# Reading a minibinder interface on RNA 2',3'-cyclic phosphodiesterase

The starting design was a 92-residue minibinder set against RNA 2',3'-cyclic phosphodiesterase from Desulfurobacteriaceae. All structures here were modeled, and every outcome is a prediction drawn from them, not a measurement.

Target sequence: MRKRLFVGSFVQIPQEEVKKVRSTIESLKVEGKWVELHNLHFTYRFIGEVEEEKVPQIVQMLRGRLKGVESFPVKFTGLGTFTSNGLPRVLWIGVESQGVYTVKERVDQALMPFGLPPEREFKPHVTLLRIKKLRRRGKLDELVMKMKNHVFLERTEVSVALIESKLTPQGPIYSVVEEFKLG

Starting binder sequence: QFLLDEEDVDAEDFALLFLFRFDEAYEHDGLFDDAVDALARIAARKGPEAARAVVRRLEEEYRYEDDEGRLVNAAADYFLRHLRRHGLDVPR

Here is the predicted structure of the unmutated complex.
């Protein structure tokens, strides 16, 4: 059996903040798949599919590398997009924090023995919408710039999770495999 | 390796699972082309029925128009290019 894994943190963005953004985006005739409120998260590292027998070793390496990492502040702020050939495909909330880079480095180090070299780029983000149809690109760009400094949530990160993603025809189902407490 | 490869799913369910992975590829900007190529390889192994289901969904679900109403970089054309690299040529 194989498990599809990533290392990340669920984010409880206030419902009213998400509803306000969604209402505005939909008024611009931008269509797509909205991430369900309880599925909102950011990812330190996507691991992919691994044999179930290797999961205990992955947990052990993550625990060891994350030992001694202190809790840290995080600000969930701003809207942004990822683009392909100049077209926005993902709308996201930014993650502003120094501590996430320490965690990322430790996570990448933990995963090297499993054939996962450190990633060259790390752009932490909380995906809100996977854009499918877009007609008013300029209006979307205006909203993104307008909300560049808007704060959706601030908190202290107190843990990091190893999460299983089960893909179904109805969407992903996420479950926590292991939680690693920070100091 | 990819769970779509190992599961007994019909062509429509394959296409839905494929599209989730296709959408995820955008979150890893520097690896998008490699990810789409790997997905196209899997679709080619599943065969023409699965590949056609993917094309149909990409054409129905993805529509990008600039401010002048012109179609820009249709997702289906991008997938079809990669599919041909893996030996399968299916009609739009």
């Amino acid at each position: 059996m194989r498990k599809r894994l990533f290392v990340g943190s669920f984010v409880q963005i206030p419902q009213e903040e998400v509803k306000k953004v969604r209402s505005t985006i939909e008024s611009l005739k931008v269509e797509g798949k909205w991430v369900e409120l309880h599925n909102l998260h950011f990812t330190y590292r996507f691991i992919g599919e691994v044999e179930e027998e290797k999961v205990p070793q992955i947990v052990q390496m993550l625990r060891g590398r994350l030992k001694g990492v202190e809790s840290f502040p995080v600000k969930f702020t701003g809207l942004g997009t990822f683009t392909s050939n100049g077209l926005p495909r993902v709308l996201w909330i930014g993650v502003e924090s120094q501590g996430v880079y320490t965690v990322k480095e430790r996570v990448d180090q933990a995963l090297m023995p499993f054939g996962l070299p450190p990633e060259r780029e790390f752009k932490p983000h909380v995906t809100l919408l996977r854009i499918k149809k877009l007609r008013r690109r300029g209006k979307l760009d205006e909203l993104v710039m307008k909300m560049k400094n808007h704060v959706f949530l601030e908190r202290t990160e107190v843990s990091v999770a190893l999460i299983e993603s089960k893909l179904t025809p109805q969407g992903p189902i996420y479950s926590v495999v292991e939680e690693f407490k920070l100091g | 390796q990819f769970l779509l490869d190992e599961e007994d799913v019909d062509a429509e369910d394959f296409a839905l699972l494929f599209l989730f992975r296709f959408d995820e590829a955008y979150e890893h900007d520097g690896l998008f082309d490699d990810a789409v190529d790997a997905l196209a390889r899997i679709a080619a192994r599943k065969g023409p029925e699965a590949a056609r289901a993917v094309v149909r969904r990409l054409e129905e679900e993805y529509r990008y128009e600039d401010d002048e109403g012109r179609l820009v970089n249709a997702a289906a054309d991008y997938f079809l290019r990669h599919l041909r690299r893996h030996g399968l040529d299916v009609p739009r």

The binder's first helix lay across the target's strands. Along it, L16, L17 and F20 covered a patch around target L167 and P169, while D23, E24 and E27 formed salt bridges with target K132, R4 and R130, respectively. The binder's first strand, R63 to E65, paired backbone to backbone with target K132 and L134. Binder Y26 and Y64 both hydrogen-bonded to target R89.

Each variant was made from, and compared with, the best design so far. Edits always name binder residues.

## D66E

Lengthening an acidic side chain in the first strand, D66E ranked worse. Binder D66 had only grazed target R135, and the variant could not be placed reliably, so the contacts did not explain the decline.

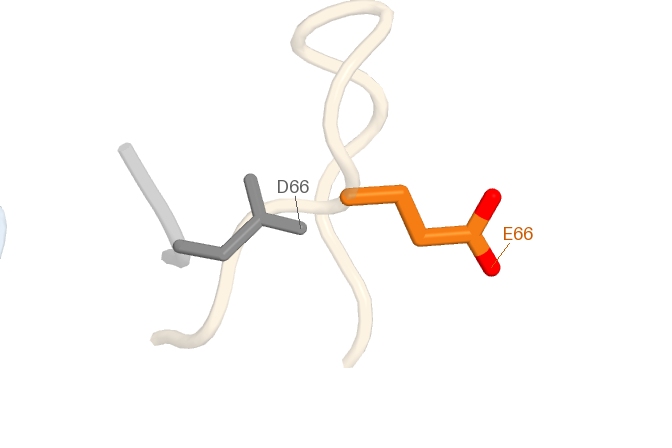
D66E is overlaid on the earlier pose, old side chain gray and new orange, with no target residue (blue in other close-ups) near enough to draw. Dashes in these pictures mark polar contacts in a single prediction; the text follows the consensus of the predictions, so the two can differ.

## F2D

F2D, in the binder's opening loop, left the ranking about level and was not kept. The phenylalanine had brushed target E49, and aspartate put a like charge beside it. Binder Y64 also lost contacts with target R89 and K132, at little apparent cost.

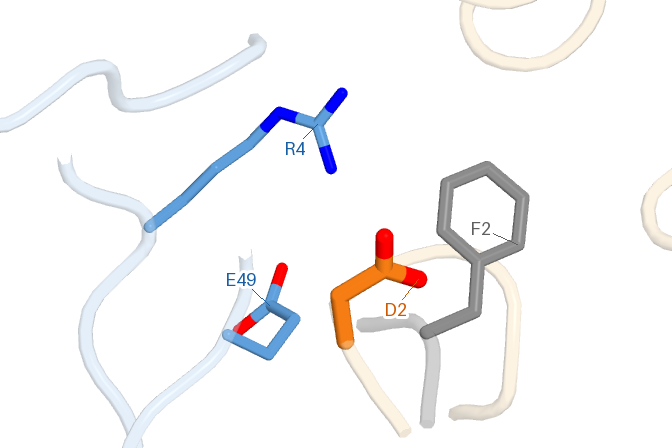
F2D is shown with target R4 and E49.

## E24K

The calculation disfavored E24K, a charge reversal in the first helix. The glutamate had formed a salt bridge with target R4. Lysine would probably be repelled there, although the variant gave no dependable pose to confirm this.

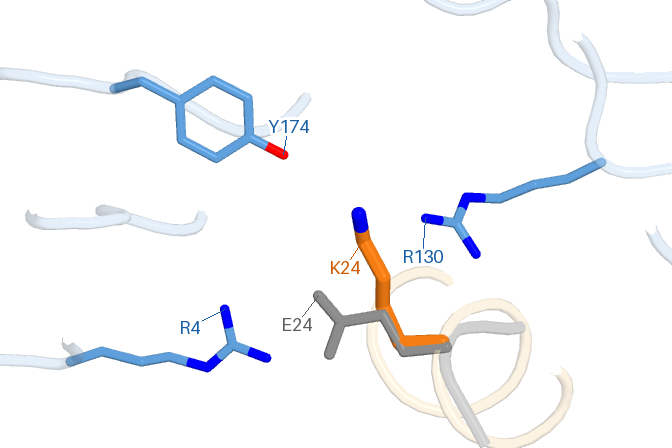
E24K is overlaid on the earlier pose beside target R4, R130 and Y174.

## Y26Q

Y26Q, also in the first helix, ranked better and was carried forward. Tyrosine had rested against target S84 and R89, hydrogen-bonding to the latter. Glutamine stayed against that arginine, with a hydrogen bond now involving backbone.

Nearby, binder D29 gained a salt bridge to target R89 and contact with target F82, and binder F32 reached target S84, while some packing along the first helix was lost. Removing the bulky ring may have let these neighbors settle closer.

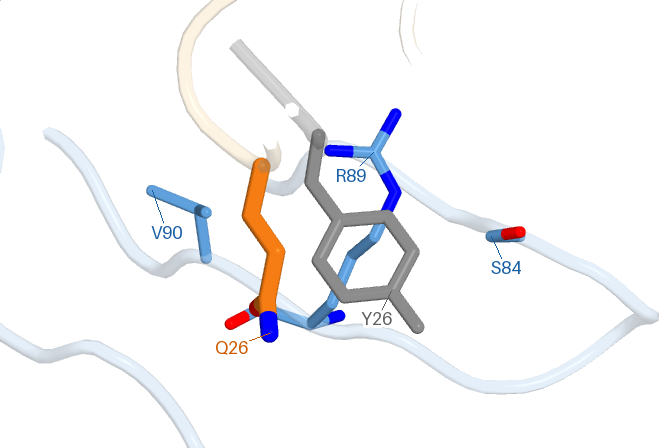
Y26Q is shown with target S84, R89 and V90.

## Y64D

The first-strand edit Y64D was strongly favored by the calculation and joined Y26Q in the best design so far. Just before this edit, the tyrosine lay against target L87 and L134. Aspartate kept the contact with target L87 and added a salt bridge to target R89.

Binder D29 and Q26 gave up their salt bridge and hydrogen bond to that arginine, while binder Y62 came against it. Binder D23 gained a backbone hydrogen bond to target R130, and binder E27 met target V90. Position 64 seemed a good place from which to offer the arginine a negative charge.

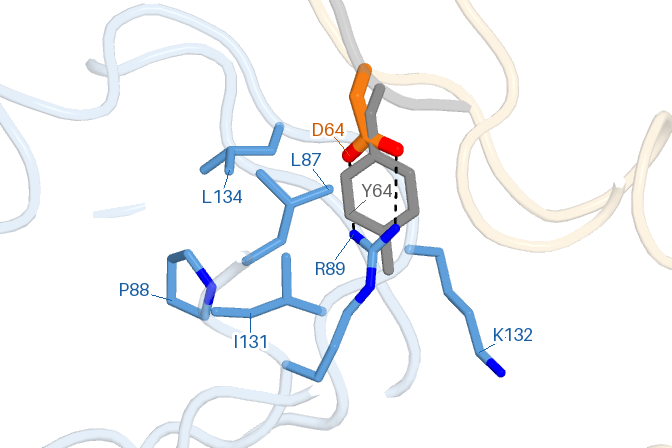
Y64D appears among target L87, R89, I131, K132 and L134.

## E65R

Reversing the next charge along the strand with E65R ranked worse. The glutamate had a salt bridge to target R135 and a backbone pairing with target L134, whereas arginine only skimmed both. Binder R63 also lost its backbone bond to target L134, suggesting that charge repulsion loosened the paired strands.

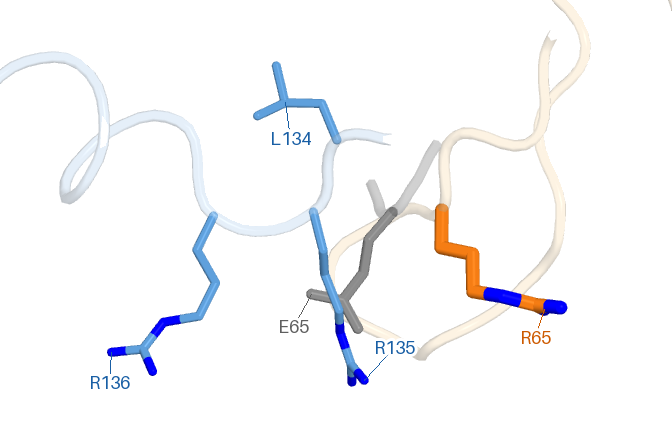
E65R is shown with target L134, R135 and R136.

## Y62I

Y62I, in the loop before the first strand, was disfavored. Tyrosine had lain against target R89 and K132 and hydrogen-bonded to the lysine, but the shorter isoleucine hardly reached either. The salt bridge from binder E61 to target K132 and the backbone bond from binder R63 to target L134 disappeared too. Added packing along the first helix apparently did not compensate.

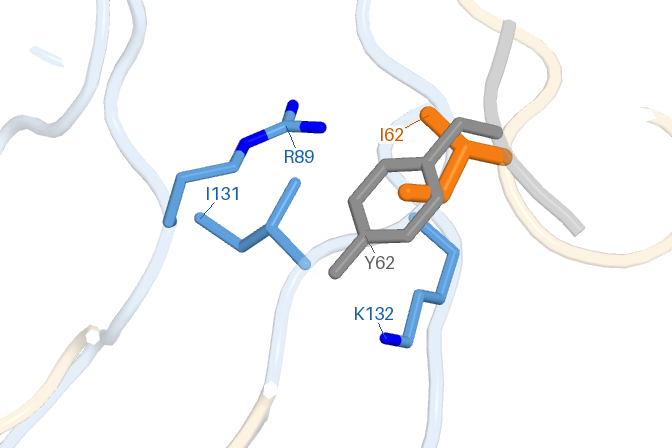
Y62I appears beside target R89, I131 and K132.

## E27P

With E27P in the first helix, the design ranked far worse. The glutamate had hydrogen-bonded to target H125 and T127, formed a salt bridge with target R130 and touched target V90. Proline offers none of that polar chemistry and can distort a helix. Either could explain why no trustworthy pose emerged.

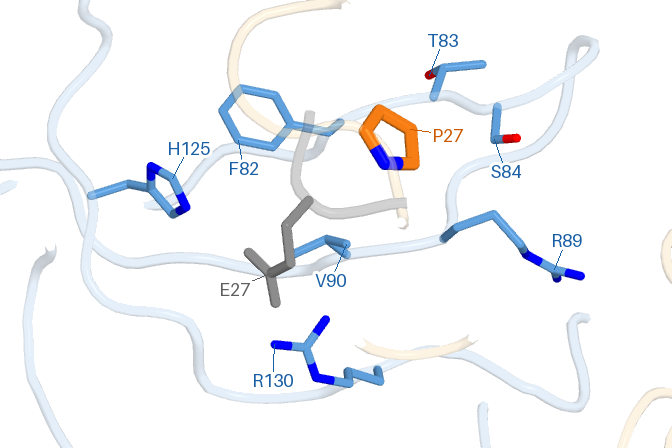
E27P is shown with nearby target residues including V90, H125 and R130.

## D64L

The calculation strongly disfavored D64L in the first strand. Leucine made contact with target L87, K133 and L134, but the salt bridge to target R89 was gone. As with the original tyrosine, nonpolar contact seemed a poor substitute for a matched charge.

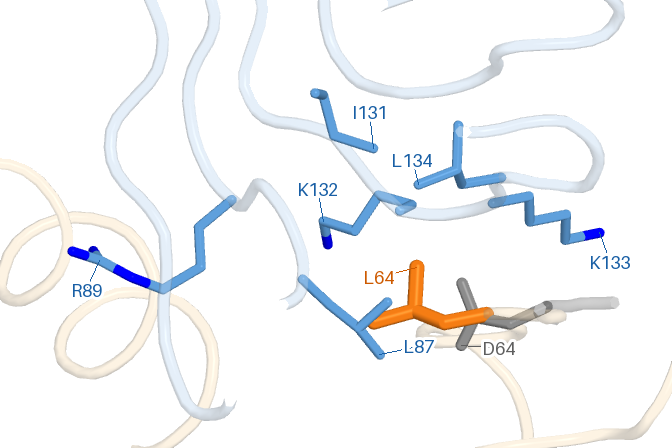
D64L appears among target L87, R89, K133 and L134.

## Q26M

Q26M, in the first helix, ranked far worse. Methionine lay against target R89 just as glutamine had, so the contacts left this large drop unexplained. A polar amide may suit these charged surroundings better than either methionine or a bulky tyrosine.

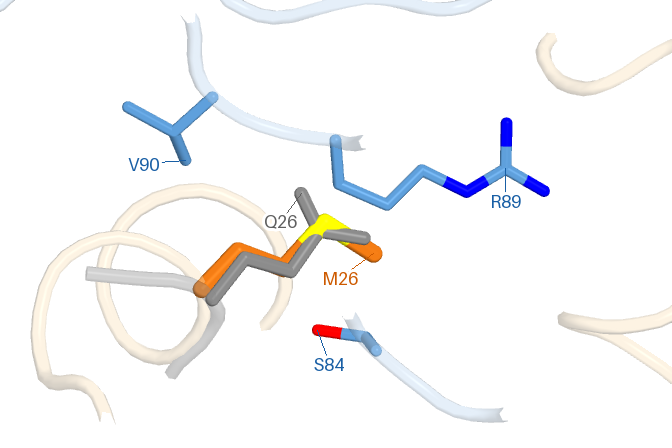
Q26M is shown with target S84, R89 and V90.

## E65I

Placing a branched, nonpolar side chain in the first strand with E65I was disfavored. Isoleucine preserved the backbone bond to target L134 and the packing against target R135, but could not form the salt bridge. Binder H28 gained contact with target F46, yet binder E61 lost its bridge to target K132 and binder R63 its backbone bond to target L134. That backbone bond had also gone with E65R, hinting that glutamate helped seat the strand.

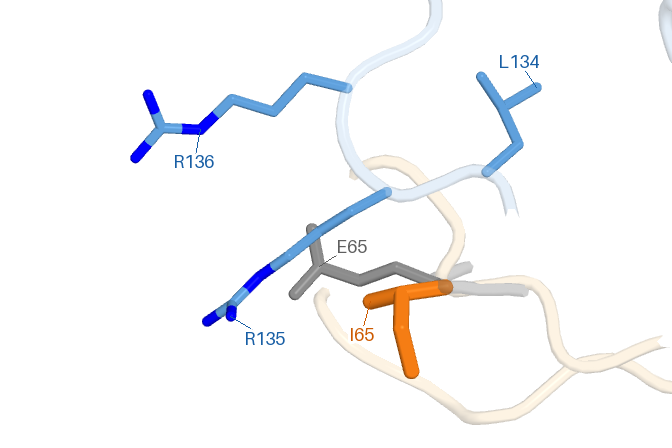
E65I appears beside target L134, R135 and R136.

## E27K

E27K, a charge reversal in the first helix, ranked far worse. The model could not settle on a placement for it. Lysine is comfortable in helices, but its side chain cannot accept hydrogen bonds and would be expected to repel target R130. Taken with E27P, this pointed to a need for the glutamate's own chemistry, beyond an intact helix.

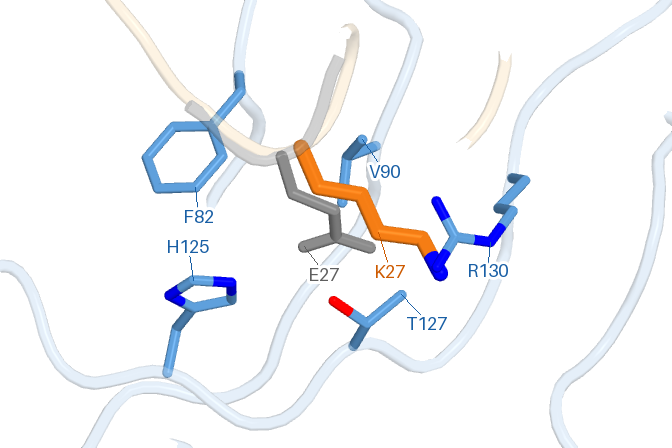
E27K is overlaid on the earlier pose near target F82, V90, H125, T127 and R130.

## F20K

The calculation heavily disfavored F20K in the first helix. The phenylalanine ring had rested on target L167, and the lysine variant had no reliable pose. The edit probably sacrificed hydrophobic packing while bringing a positive charge near target R4.

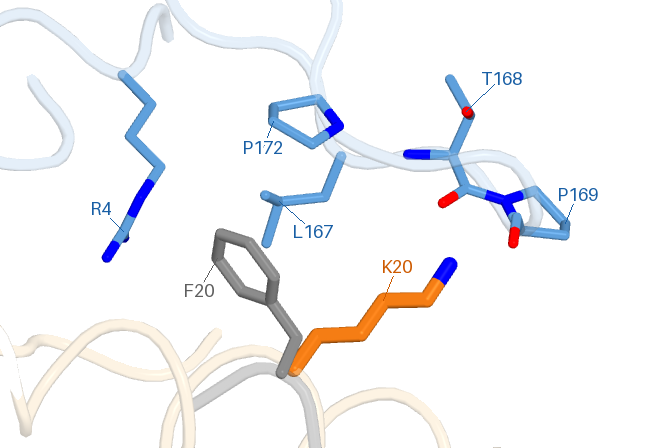
F20K is shown with target R4, L167, T168, P169 and P172.

## R63S

R63S, in the first strand, ranked better and was retained. Arginine had held its positive charge close to target K133. Serine preserved the backbone pairing with target K132 and L134, fitted against target K133 and added hydrogen bonds to target R135.

Binder D64 and L71 gained packing with target L134 and R135, respectively. Binder E65 traded its salt bridge with target R135 for a hydrogen bond to the backbone of target R136. Relieving the repulsion plausibly let the strand fit more closely.

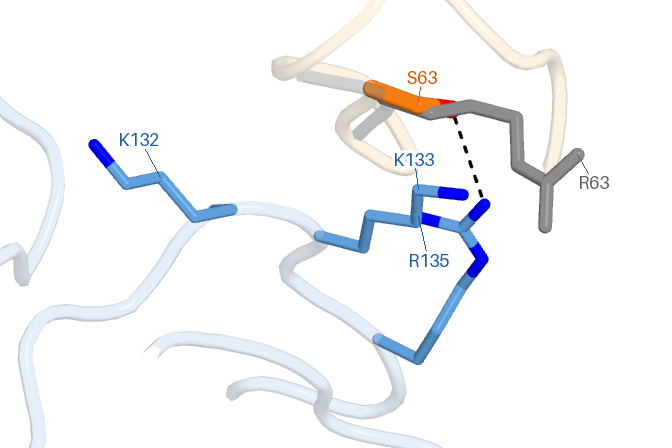
R63S appears beside target K132, K133 and R135.

## D64V

D64V, in the same strand, ranked far worse. Valine still touched target L87 and L134, but lost the salt bridge to target R89 and the hydrogen bond to the backbone of target L134, and the binder shifted. Valine generally suits strands, so the missing carboxylate was the likelier cause, consistent with tyrosine and leucine here.

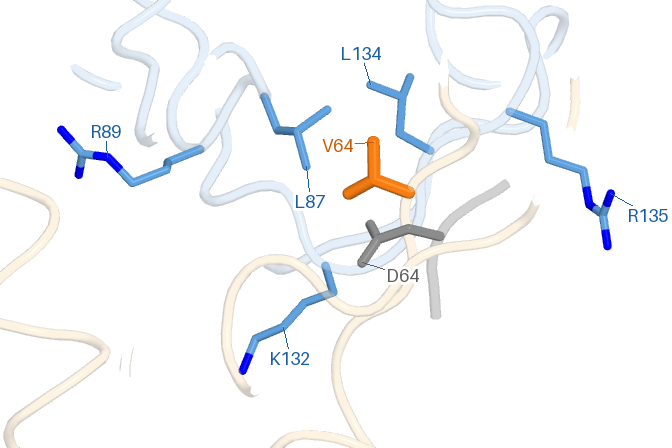
D64V is shown with target L87, R89, K132, L134 and R135.

## L71P

The second-strand edit L71P was disfavored. Leucine had leaned on target R135, whereas proline made no lasting contact with the target. Binder D64 lost its packing with target L134, and binder E65 its bond to target R136. Lacking a backbone NH, proline may have unsettled the binder's strands.

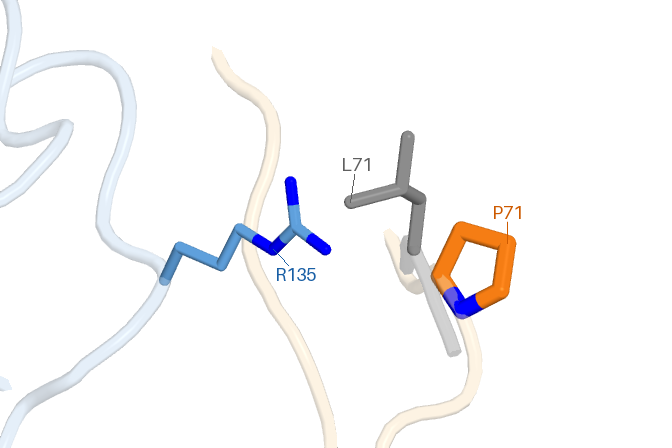
L71P appears beside target R135.

## Y26Q+R63S+Y64D

The best design overall carried Y26Q+R63S+Y64D. It ranked far better than the start, and its interface was predicted with confidence.

Final binder sequence: QFLLDEEDVDAEDFALLFLFRFDEAQEHDGLFDDAVDALARIAARKGPEAARAVVRRLEEEYSDEDDEGRLVNAAADYFLRHLRRHGLDVPR

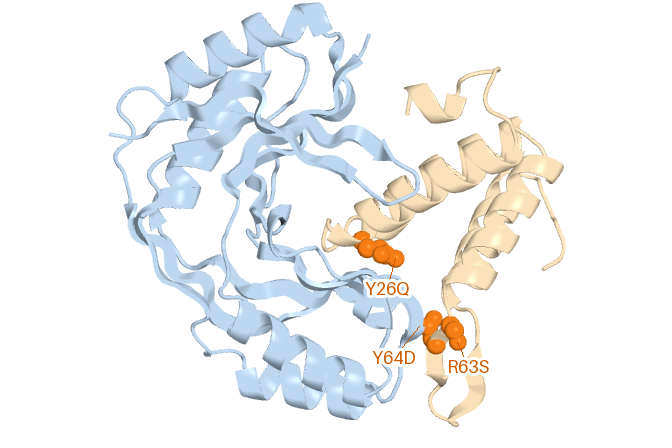
The whole complex is shown with the target pale blue, the binder pale orange and the side chains of Y26Q+R63S+Y64D as orange spheres.

## What this target wants from a binder

The predictions favored acidic side chains placed against this arginine- and lysine-rich surface. On the binder's first helix, that meant E27 facing target H125, T127 and R130, and E24 facing target R4. The same helix did best with hydrophobic F20 against target L167 and polar Q26 beside target R89.

Along the strand, the predictions favored backbone pairing with target K132 and L134, supported by a small, neutral serine at binder position 63, glutamate at 65 and especially aspartate at 64, which reached target R89. Binder Y62 and L71 supplied aromatic and aliphatic packing around it.

They disfavored positive charge at binder positions 20, 24, 27, 63 and 65, proline at 27 and 71, and the nonpolar replacements tried at 26, 62, 64 and 65. Where an edit exchanged a well-placed charge for more hydrophobic packing, the predictions preferred the charge.